# Nanobody substitutions against a bacterial MIP18 family-like protein

The target is a bacterial MIP18 family-like domain-containing protein, possibly a single domain of it. Its site combines two helical stretches with neighboring loops, and the binder is a 124-residue nanobody.

Target sequence: MDLKDKVIERLKTVIDAETGMDVISMRLIKDLMITNESKVSFKFRPSSSVCPLVFPLAFKIQKAVKEIEEVKELKMVVTDHQMSEELNNLLRAD

Starting nanobody: QVQLVESGGGLVQPGGSLRLSCAASGFSFPIFLFAWFRQAPGKEREGVSWLVITRRKMTYVDSVKDRFTISRHNANNTVYLQMNMLKPEDTAIYYCAALTTPDLDSGVFFLFYWGQGTQVTVSS

Predicted complex (target, then binder):
């Protein structure tokens, strides 16, 4: 299983608490890219532009991908949310 | 039991001021972020202002910048929204929310929203 498939399978375990559906099935993960078999990047586009549940979900997504052993670097950007700038600052700070 | 109670709304003339309060109680973990939202009739709920406690960073949407001030009293977990130079377009039900975490690195967060809201009406 290559790294892209591992990322997708791991993200299928991340459930949006409001819908009970995983983030892959809800198409919240955009532009997923693997570079040098170890660098992961994607956009996270929340289903709501205002709901504060974006915070716990974004951290769950980040944690799930970072737990994959082969992942050496993750660039995740939250888009299309009123609080995206603040959330992105927090996600970069770890 | 966790509670968020909004208060301080009312009817005010354009150019007037109101101070909203959100009393937060019953939390098991430190509050990381407070946020104020509002919902006008026929519109989606929107964020207005939020405060990240650990960074003491206050953020405002452009439509309220320089008119609204978010603040917090450390001792009692009460958040305020001072609203000055109020306009008819500020008319809405105002809500607060709080996000807590035992440890930011844990990725574990508890979100608490909304109280009943408090009505702000700006009309002559």
């Amino acid at each position: 299983m290559d790294l892209k498939d591992k990322v997708i399978e791991r993200l299928k375990t991340v459930i949006d608490a409001e819908t009970g559906m995983d983030v892959i099935s809800m198409r919240l993960i955009k532009d997923l890219m693997i570079t040098n078999e170890s660098k992961v990047s994607f956009k996270f586009r929340p289903s709501s532009s205002v709901c504060p549940l974006v915070f716990p979900l974004a951290f769950k997504i980040q944690k799930a991908v970072k737990e994959i052993e082969e992942v050496k670097e993750l660039k995740m950007v939250v888009t299309d949310h009123q609080m995206s700038e603040e959330l992105n600052n927090l996600l970069r700070a770890d | 039991q966790v509670q968020l109670v909004e208060s301080g709304g009312g009817l005010v003339q354009p150019g007037g001021s109101l101070r909203l309060s959100c009393a937060a109680s019953g939390f098991s973990f430190p509050i990381f972020l407070f946020a104020w939202f509002r919902q006008a009739p026929g519109k989606e709920r929107e964020g207005v202002s939020w405060l990240v406690i650990t960074r003491r960073k206050m953020t405002y949407v452009d439509s309220v910048k320089d008119r609204f001030t978010i603040s917090r009293h450390n001792a009692n977990n009460t958040v305020y929204l001072q609203m000055n130079m109020l306009k008819p377009e500020d008319t809405a039900i105002y809500y607060c929310a709080a996000l807590t975490t035992p440890d930011l690195d844990s990725g574990v967060f508890f979100l608490f929203y909304w109280g009943q809201g408090t009505q702000v009406t700006v009309s002559s």

All structures and outcomes here, whether gains, losses or ties, were computed rather than measured. Numbering is sequential along each chain, not an antibody scheme. Each trial modified the incumbent, the best design up to that point. Substitutions are always the binder's, and target residues are identified as such.

## Trial 1: L33D + D105H + L111I

Leu33 in CDR1 lay against target Phe55. In CDR3, Asp105 grazed target Asp94, and Leu111 met target Pro52 and Leu53. The variant ranked worse and had no reliable pose. Placing aspartate beside an aromatic ring may have been costly.

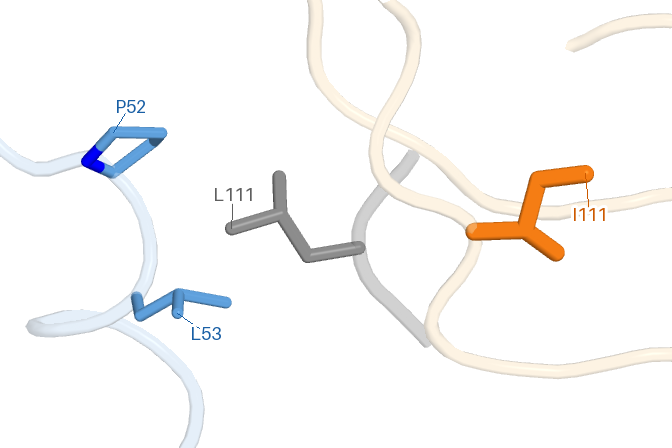
L111I near target Pro52 and Leu53, with the old side chain gray, the new one orange and target residues blue. These views use one predicted model apiece and draw its polar contacts as dashes; the description keeps to bonds found in a majority of the models.

## Trial 2: F29H + V108R

Neither Phe29 in CDR1 nor Val108 in CDR3 touched the target consistently. The calculation disfavored the pair and could not place it confidently. The contacts do not explain why.

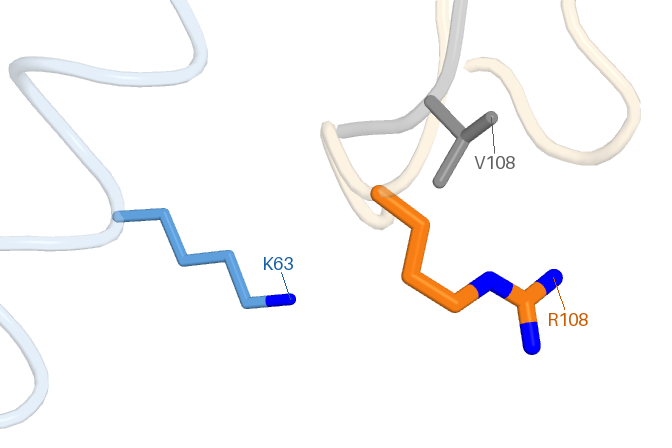
V108R with target Lys63.

## Trial 3: W50L + T59R

In CDR2, Trp50 spanned target Gln82, Met83 and Glu86, while Thr59 only brushed that glutamate. This design came out behind in the prediction, without a dependable pose. Leucine probably could not cover the same surface as the broad indole ring.

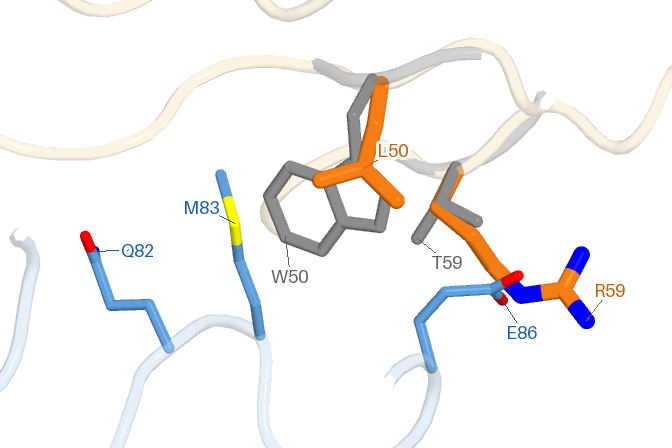
W50L + T59R laid onto the earlier pose, with target Gln82, Met83 and Glu86.

## Trial 4: F109Q + L111K

CDR3's Phe109 rested on target Pro56 and Phe59, and Leu111 on target Pro52 and Leu53. The substitutions were predicted to be roughly harmless, and the incumbent stayed. In a shifted pose, Gln109 grazed target Lys63 and Lys111 had no steady partner. Framework Glu44 gained a hydrogen bond to target Ser48 and packing on target Val50, perhaps offsetting the losses.

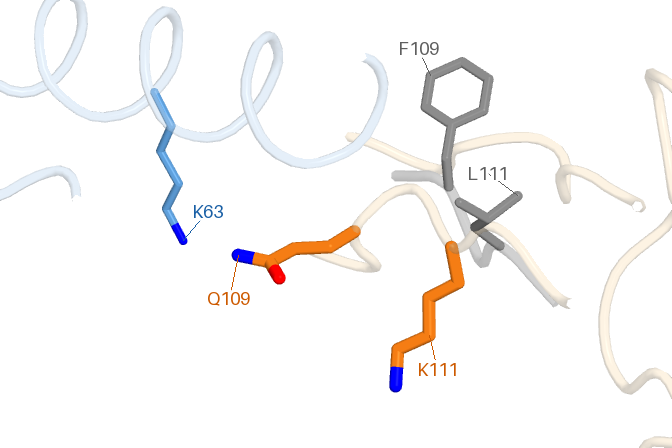
F109Q + L111K with target Lys63, the old binder laid onto the new pose.

## Trial 5: F32I + D105A

Phe32 in CDR1 contacted target Leu90, and Asp105 lightly touched target Asp94. The pair ranked worse, and its placement was uncertain. Isoleucine may have lacked the ring's reach, though the alanine could also have contributed.

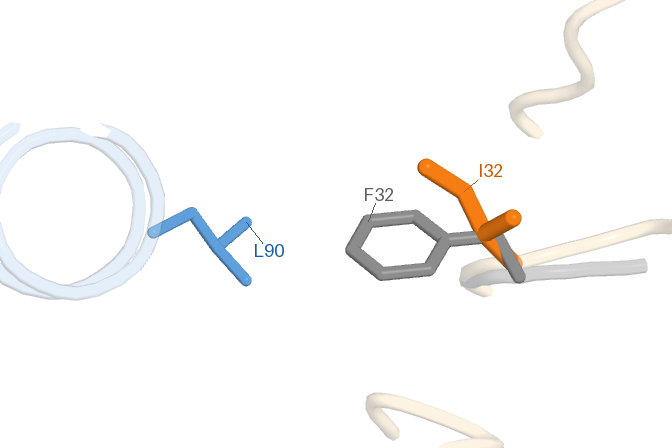
F32I laid onto the earlier pose, with target Leu90.

## Trial 6: T59R + Y113K

Thr59 skimmed target Glu86, and Tyr113 in CDR3 leaned on target Leu53. The variant ranked about level and was not kept. Arg59 formed salt bridges with target Glu85 and Glu86, and Lys113 with target Glu18. These exposed charge pairs may only have compensated for the lost tyrosine packing. Arginine's tolerance here points toward W50L as the problem in trial 3.

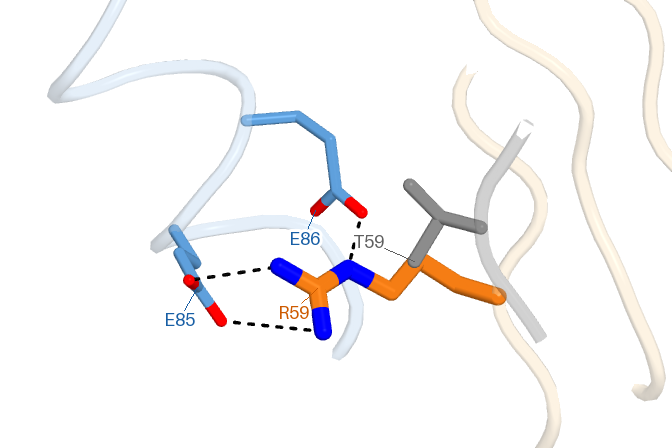
T59R with target Glu85 and Glu86.

## Trial 7: T59L + L104S + D105E

Thr59, Leu104 and Asp105 made only glancing contact with target Glu86, Phe59 and Asp94, respectively. Together the substitutions were predicted to be harmful, and no trustworthy pose emerged. Such faint contacts leave the cause unclear.

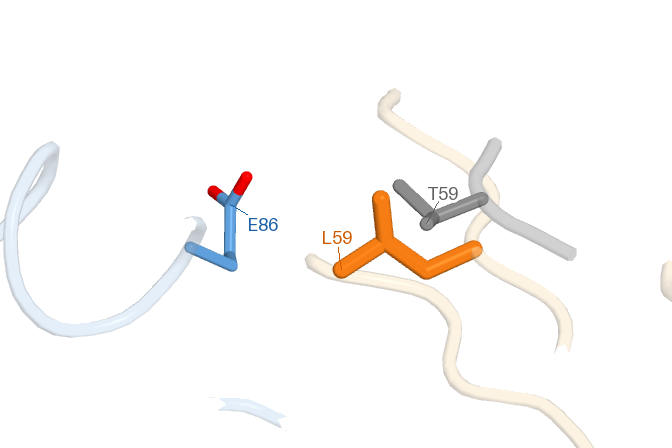
T59L with target Glu86.

## Trial 8: T54S + L99I + F110A

Leu99 in CDR3 sat against target Phe55, while Thr54 in CDR2 and Phe110 in CDR3 had no stable target contacts. The calculation strongly favored the combination, which became the incumbent.

The pose moved. Ile99 reached target Phe55, Phe59 and Leu90, Ala110 met target Phe59, and Ser54 remained uninvolved. Framework Glu44 engaged target Ser48 and Val50, while Leu33 left target Phe55. Removing a bulky ring may have let CDR3 settle onto the hydrophobic face, but no substitution was tested alone.

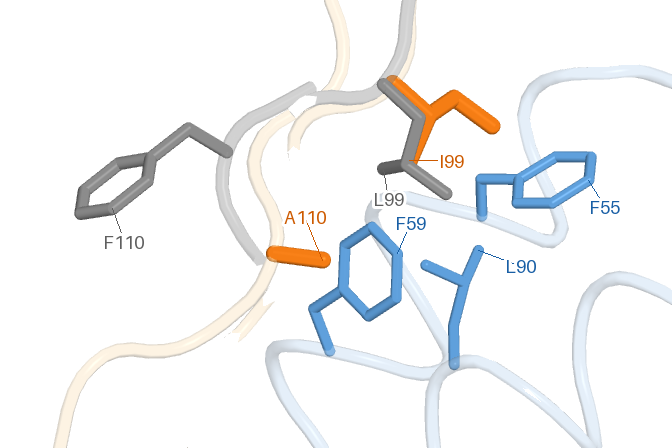
L99I + F110A with target Phe55, Phe59 and Leu90, the old binder laid onto the new pose.

## Trial 9: F32L + W50S + P102W

Phe32 and CDR3's Pro102 both touched target Leu90. Trp50 covered target Gln82, Met83 and Glu86, now also hydrogen-bonding to the glutamate. The design fell far behind in the prediction and lacked a convincing pose. Losing two aromatic contacts or crowding position 102 could each account for that.

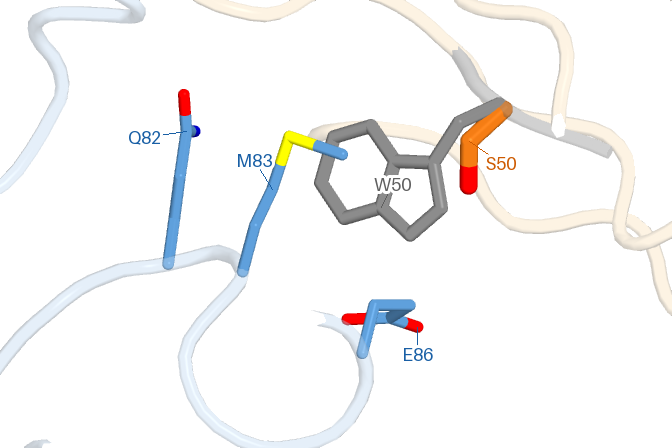
W50S laid onto the earlier pose, with target Gln82, Met83 and Glu86.

## Trial 10: V52I + K57Y

In CDR2, Val52 just reached target Glu86, and Lys57 formed a salt bridge with target Glu85. The pair ranked far worse, with no reliable placement. Tyrosine cannot preserve that charge pairing, making it the likelier cause.

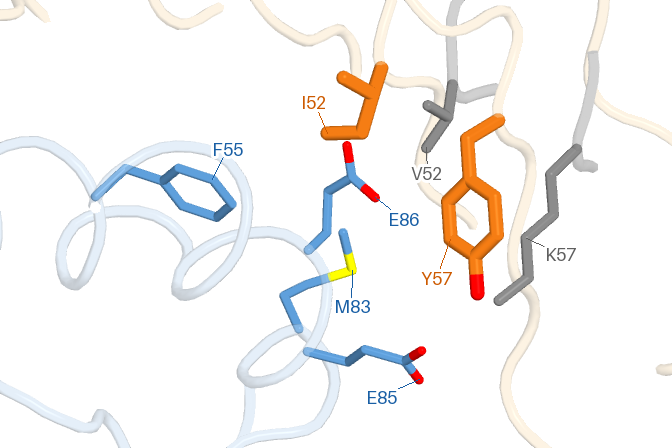
V52I + K57Y with target Phe55, Met83, Glu85 and Glu86.

## Trial 11: V52R + F112V

Val52 grazed target Glu86, while Phe112 in CDR3 lay across target Pro52, Phe55 and Pro56. This variant came out ahead in the prediction and became the incumbent.

Arg52 packed against target Glu86, without a modelled salt bridge, and Val112 fitted against target Pro52 and Leu53. As the pose shifted, Phe32 gained target Phe55 and Glu86, and Pro102 gained target Phe59, while Ile99 lost target Phe59 and Leu90. The smaller valine may have made room for this repacking, with arginine suiting the acidic edge.

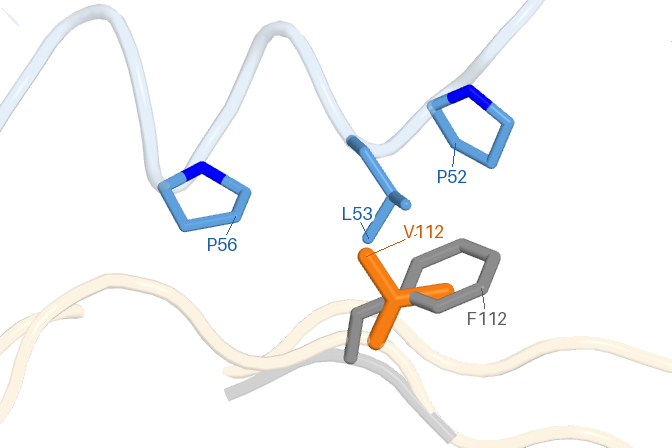
F112V with target Pro52, Leu53 and Pro56, the old binder laid onto the new pose.

## Trial 12: L33Y + R52K

Leu33 and Arg52 both rested on target Glu86. The calculation heavily disfavored their replacement. Tyr33 contacted target Glu86 and Leu90, but Lys52 merely brushed target Asn89. Phe32 lost target Phe55 and Glu86, and framework Phe37 lost target Met83. Tyrosine may have crowded its neighbors, and retaining the positive charge at 52 did not preserve the packing.

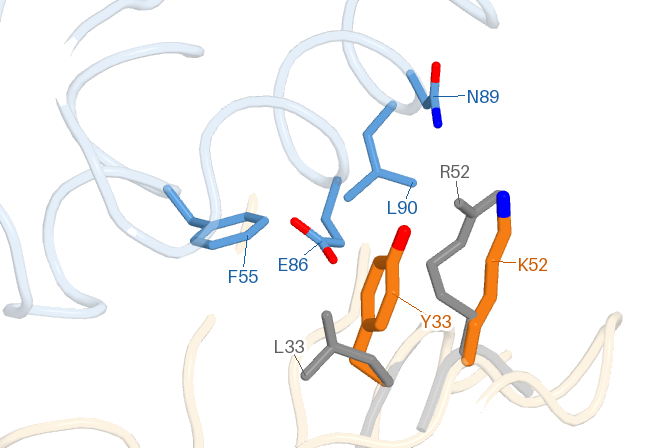
L33Y + R52K with target Phe55, Glu86, Asn89 and Leu90.

## Trial 13: I99K + A110K

Ile99 and Ala110 both touched target Phe55, the alanine also meeting target Phe59. The lysines were predicted to be very harmful, leaving the pose unresolved. Burying long, charged side chains against these rings was probably expensive.

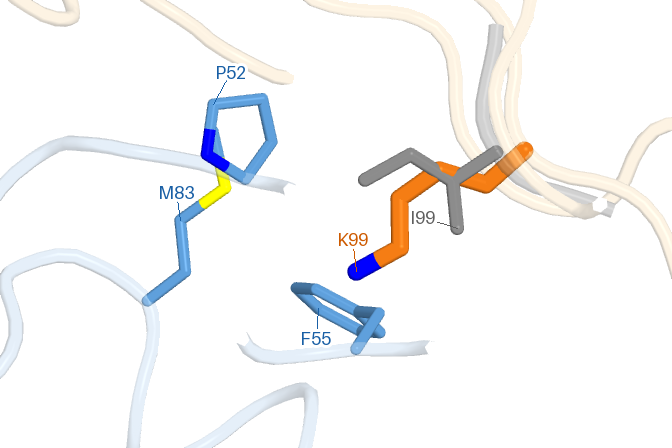
I99K laid onto the earlier pose, with target Pro52, Phe55 and Met83.

## Trial 14: T101W + A110V + V112T

In CDR3, Thr101 skimmed target Leu90, Ala110 met target Phe55 and Phe59, and Val112 met target Pro52 and Leu53. The variant ranked much worse. Trp101 packed on target Leu90 and Ala93, and Val110 kept both rings, but Thr112 disengaged. Phe37, Leu104 and Phe109 also lost contacts. Extra bulk may have displaced the loop, while threonine's hydroxyl likely suited the nonpolar patch poorly.

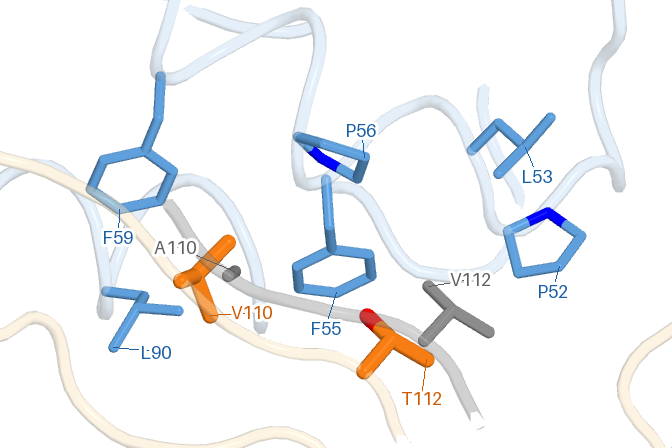
A110V + V112T with target Pro52, Leu53, Phe55, Pro56, Phe59 and Leu90.

## Trial 15: K57D + F109R

Lys57 paired with target Glu85, and Phe109 stretched over target Pro56, Phe59, Lys60 and Lys63. The design finished far behind in the prediction. Asp57 had no lasting contact, Arg109 kept only target Lys60, and Leu104 left target Phe59. Both substitutions brought like charges together, a plausible penalty on top of the lost packing.

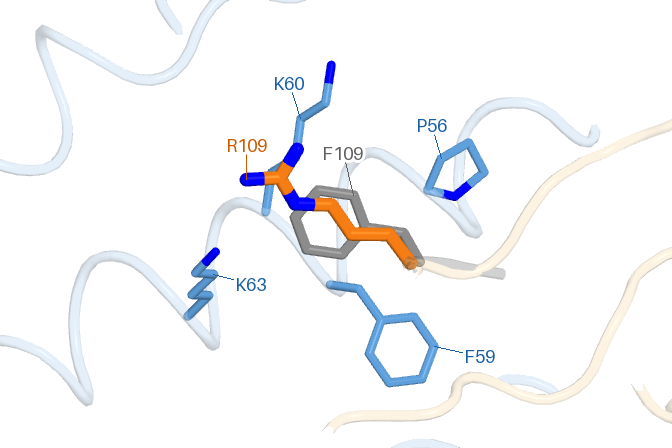
F109R with target Pro56, Phe59, Lys60 and Lys63.

## Trial 16: F32I + R52L + I53L

Phe32 contacted target Phe55, Glu86 and Leu90, Arg52 lay on target Glu86, and CDR2's Ile53 had no steady partner. The calculation disfavored the set. In an altered pose, Ile32 traded target Glu86 for Phe59, Leu52 touched target Met83 and Glu86, and binder Leu53 stayed uninvolved. Glu44 lost its hydrogen bond to target Ser48, and Phe37 moved from target Met83 to Leu53. The new hydrophobic contacts apparently did not repay these losses.

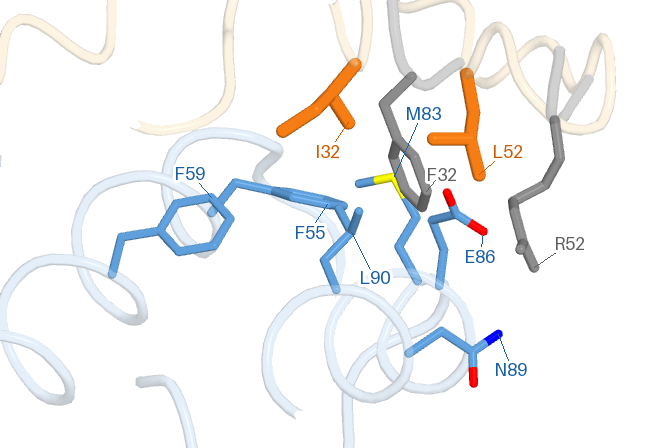
F32I + R52L with target Phe55, Phe59, Met83, Glu86, Asn89 and Leu90.

## Trial 17: F32I + R52M

Phe32 again started on target Phe55, Glu86 and Leu90, and Arg52 on target Glu86. This pair ranked far worse. Ile32 retained target Phe55 and Leu90, while Met52 spread across target Phe55, Met83 and Glu86. The pose shifted, again breaking the Glu44 hydrogen bond and pulling Phe37 off target Met83. The repetition suggests that Phe32, Arg52 or both helped hold the binder's orientation.

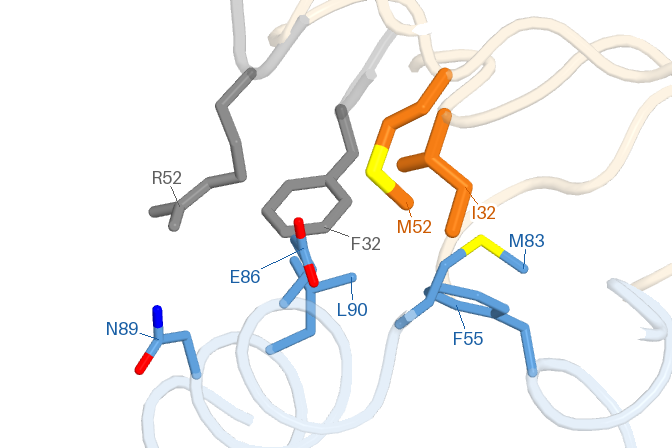
F32I + R52M with target Phe55, Met83, Glu86, Asn89 and Leu90.

## The resulting design

The best design came from trial 11 and carried V52R + T54S + L99I + F110A + F112V. It ranked far better than the start, with a confidently predicted interface.

Final nanobody: QVQLVESGGGLVQPGGSLRLSCAASGFSFPIFLFAWFRQAPGKEREGVSWLRISRRKMTYVDSVKDRFTISRHNANNTVYLQMNMLKPEDTAIYYCAAITTPDLDSGVFALVYWGQGTQVTVSS

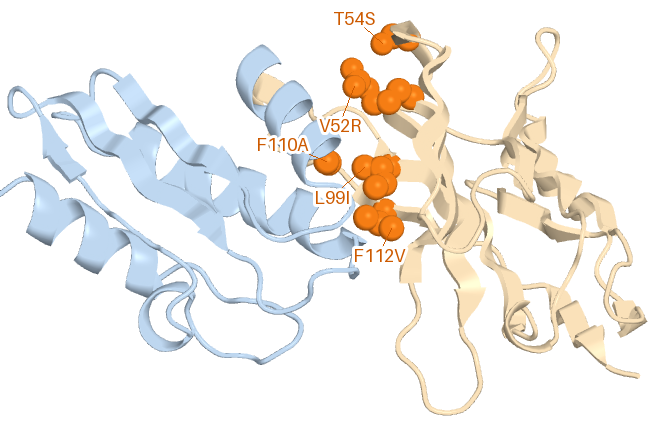
The final complex, with the target pale blue, the binder pale orange and side chains differing from the start as orange spheres.

## What this target wants

The predictions favor closely fitted nonpolar side chains on the target's hydrophobic face of Pro52, Leu53, Phe55, Pro56, Phe59 and Leu90. The binder covered it with compact Ile99, Ala110 and Val112, flanked by aromatic Phe32 and Phe109 and supported by Pro102 and Leu104.

At the target's acidic edge, they favor the binder's broad Trp50 ring and long Arg52 against Glu86, and a positive Lys57 opposite Glu85. The binder's framework also contributed: Phe37 and Trp114 packed on target Pro52, while Glu44 and the Gly47 backbone hydrogen-bonded to target Ser48 and Gln82, respectively.

The calculations argue against shrinking binder positions 32 or 50, enlarging 110, adding charge or polarity at 99, 110 or 112, or removing the positive charge at 57. Extra salt bridges or hydrophobic contacts did not guarantee a better ranking. Because every trial combined substitutions, these position-by-position preferences remain inferences.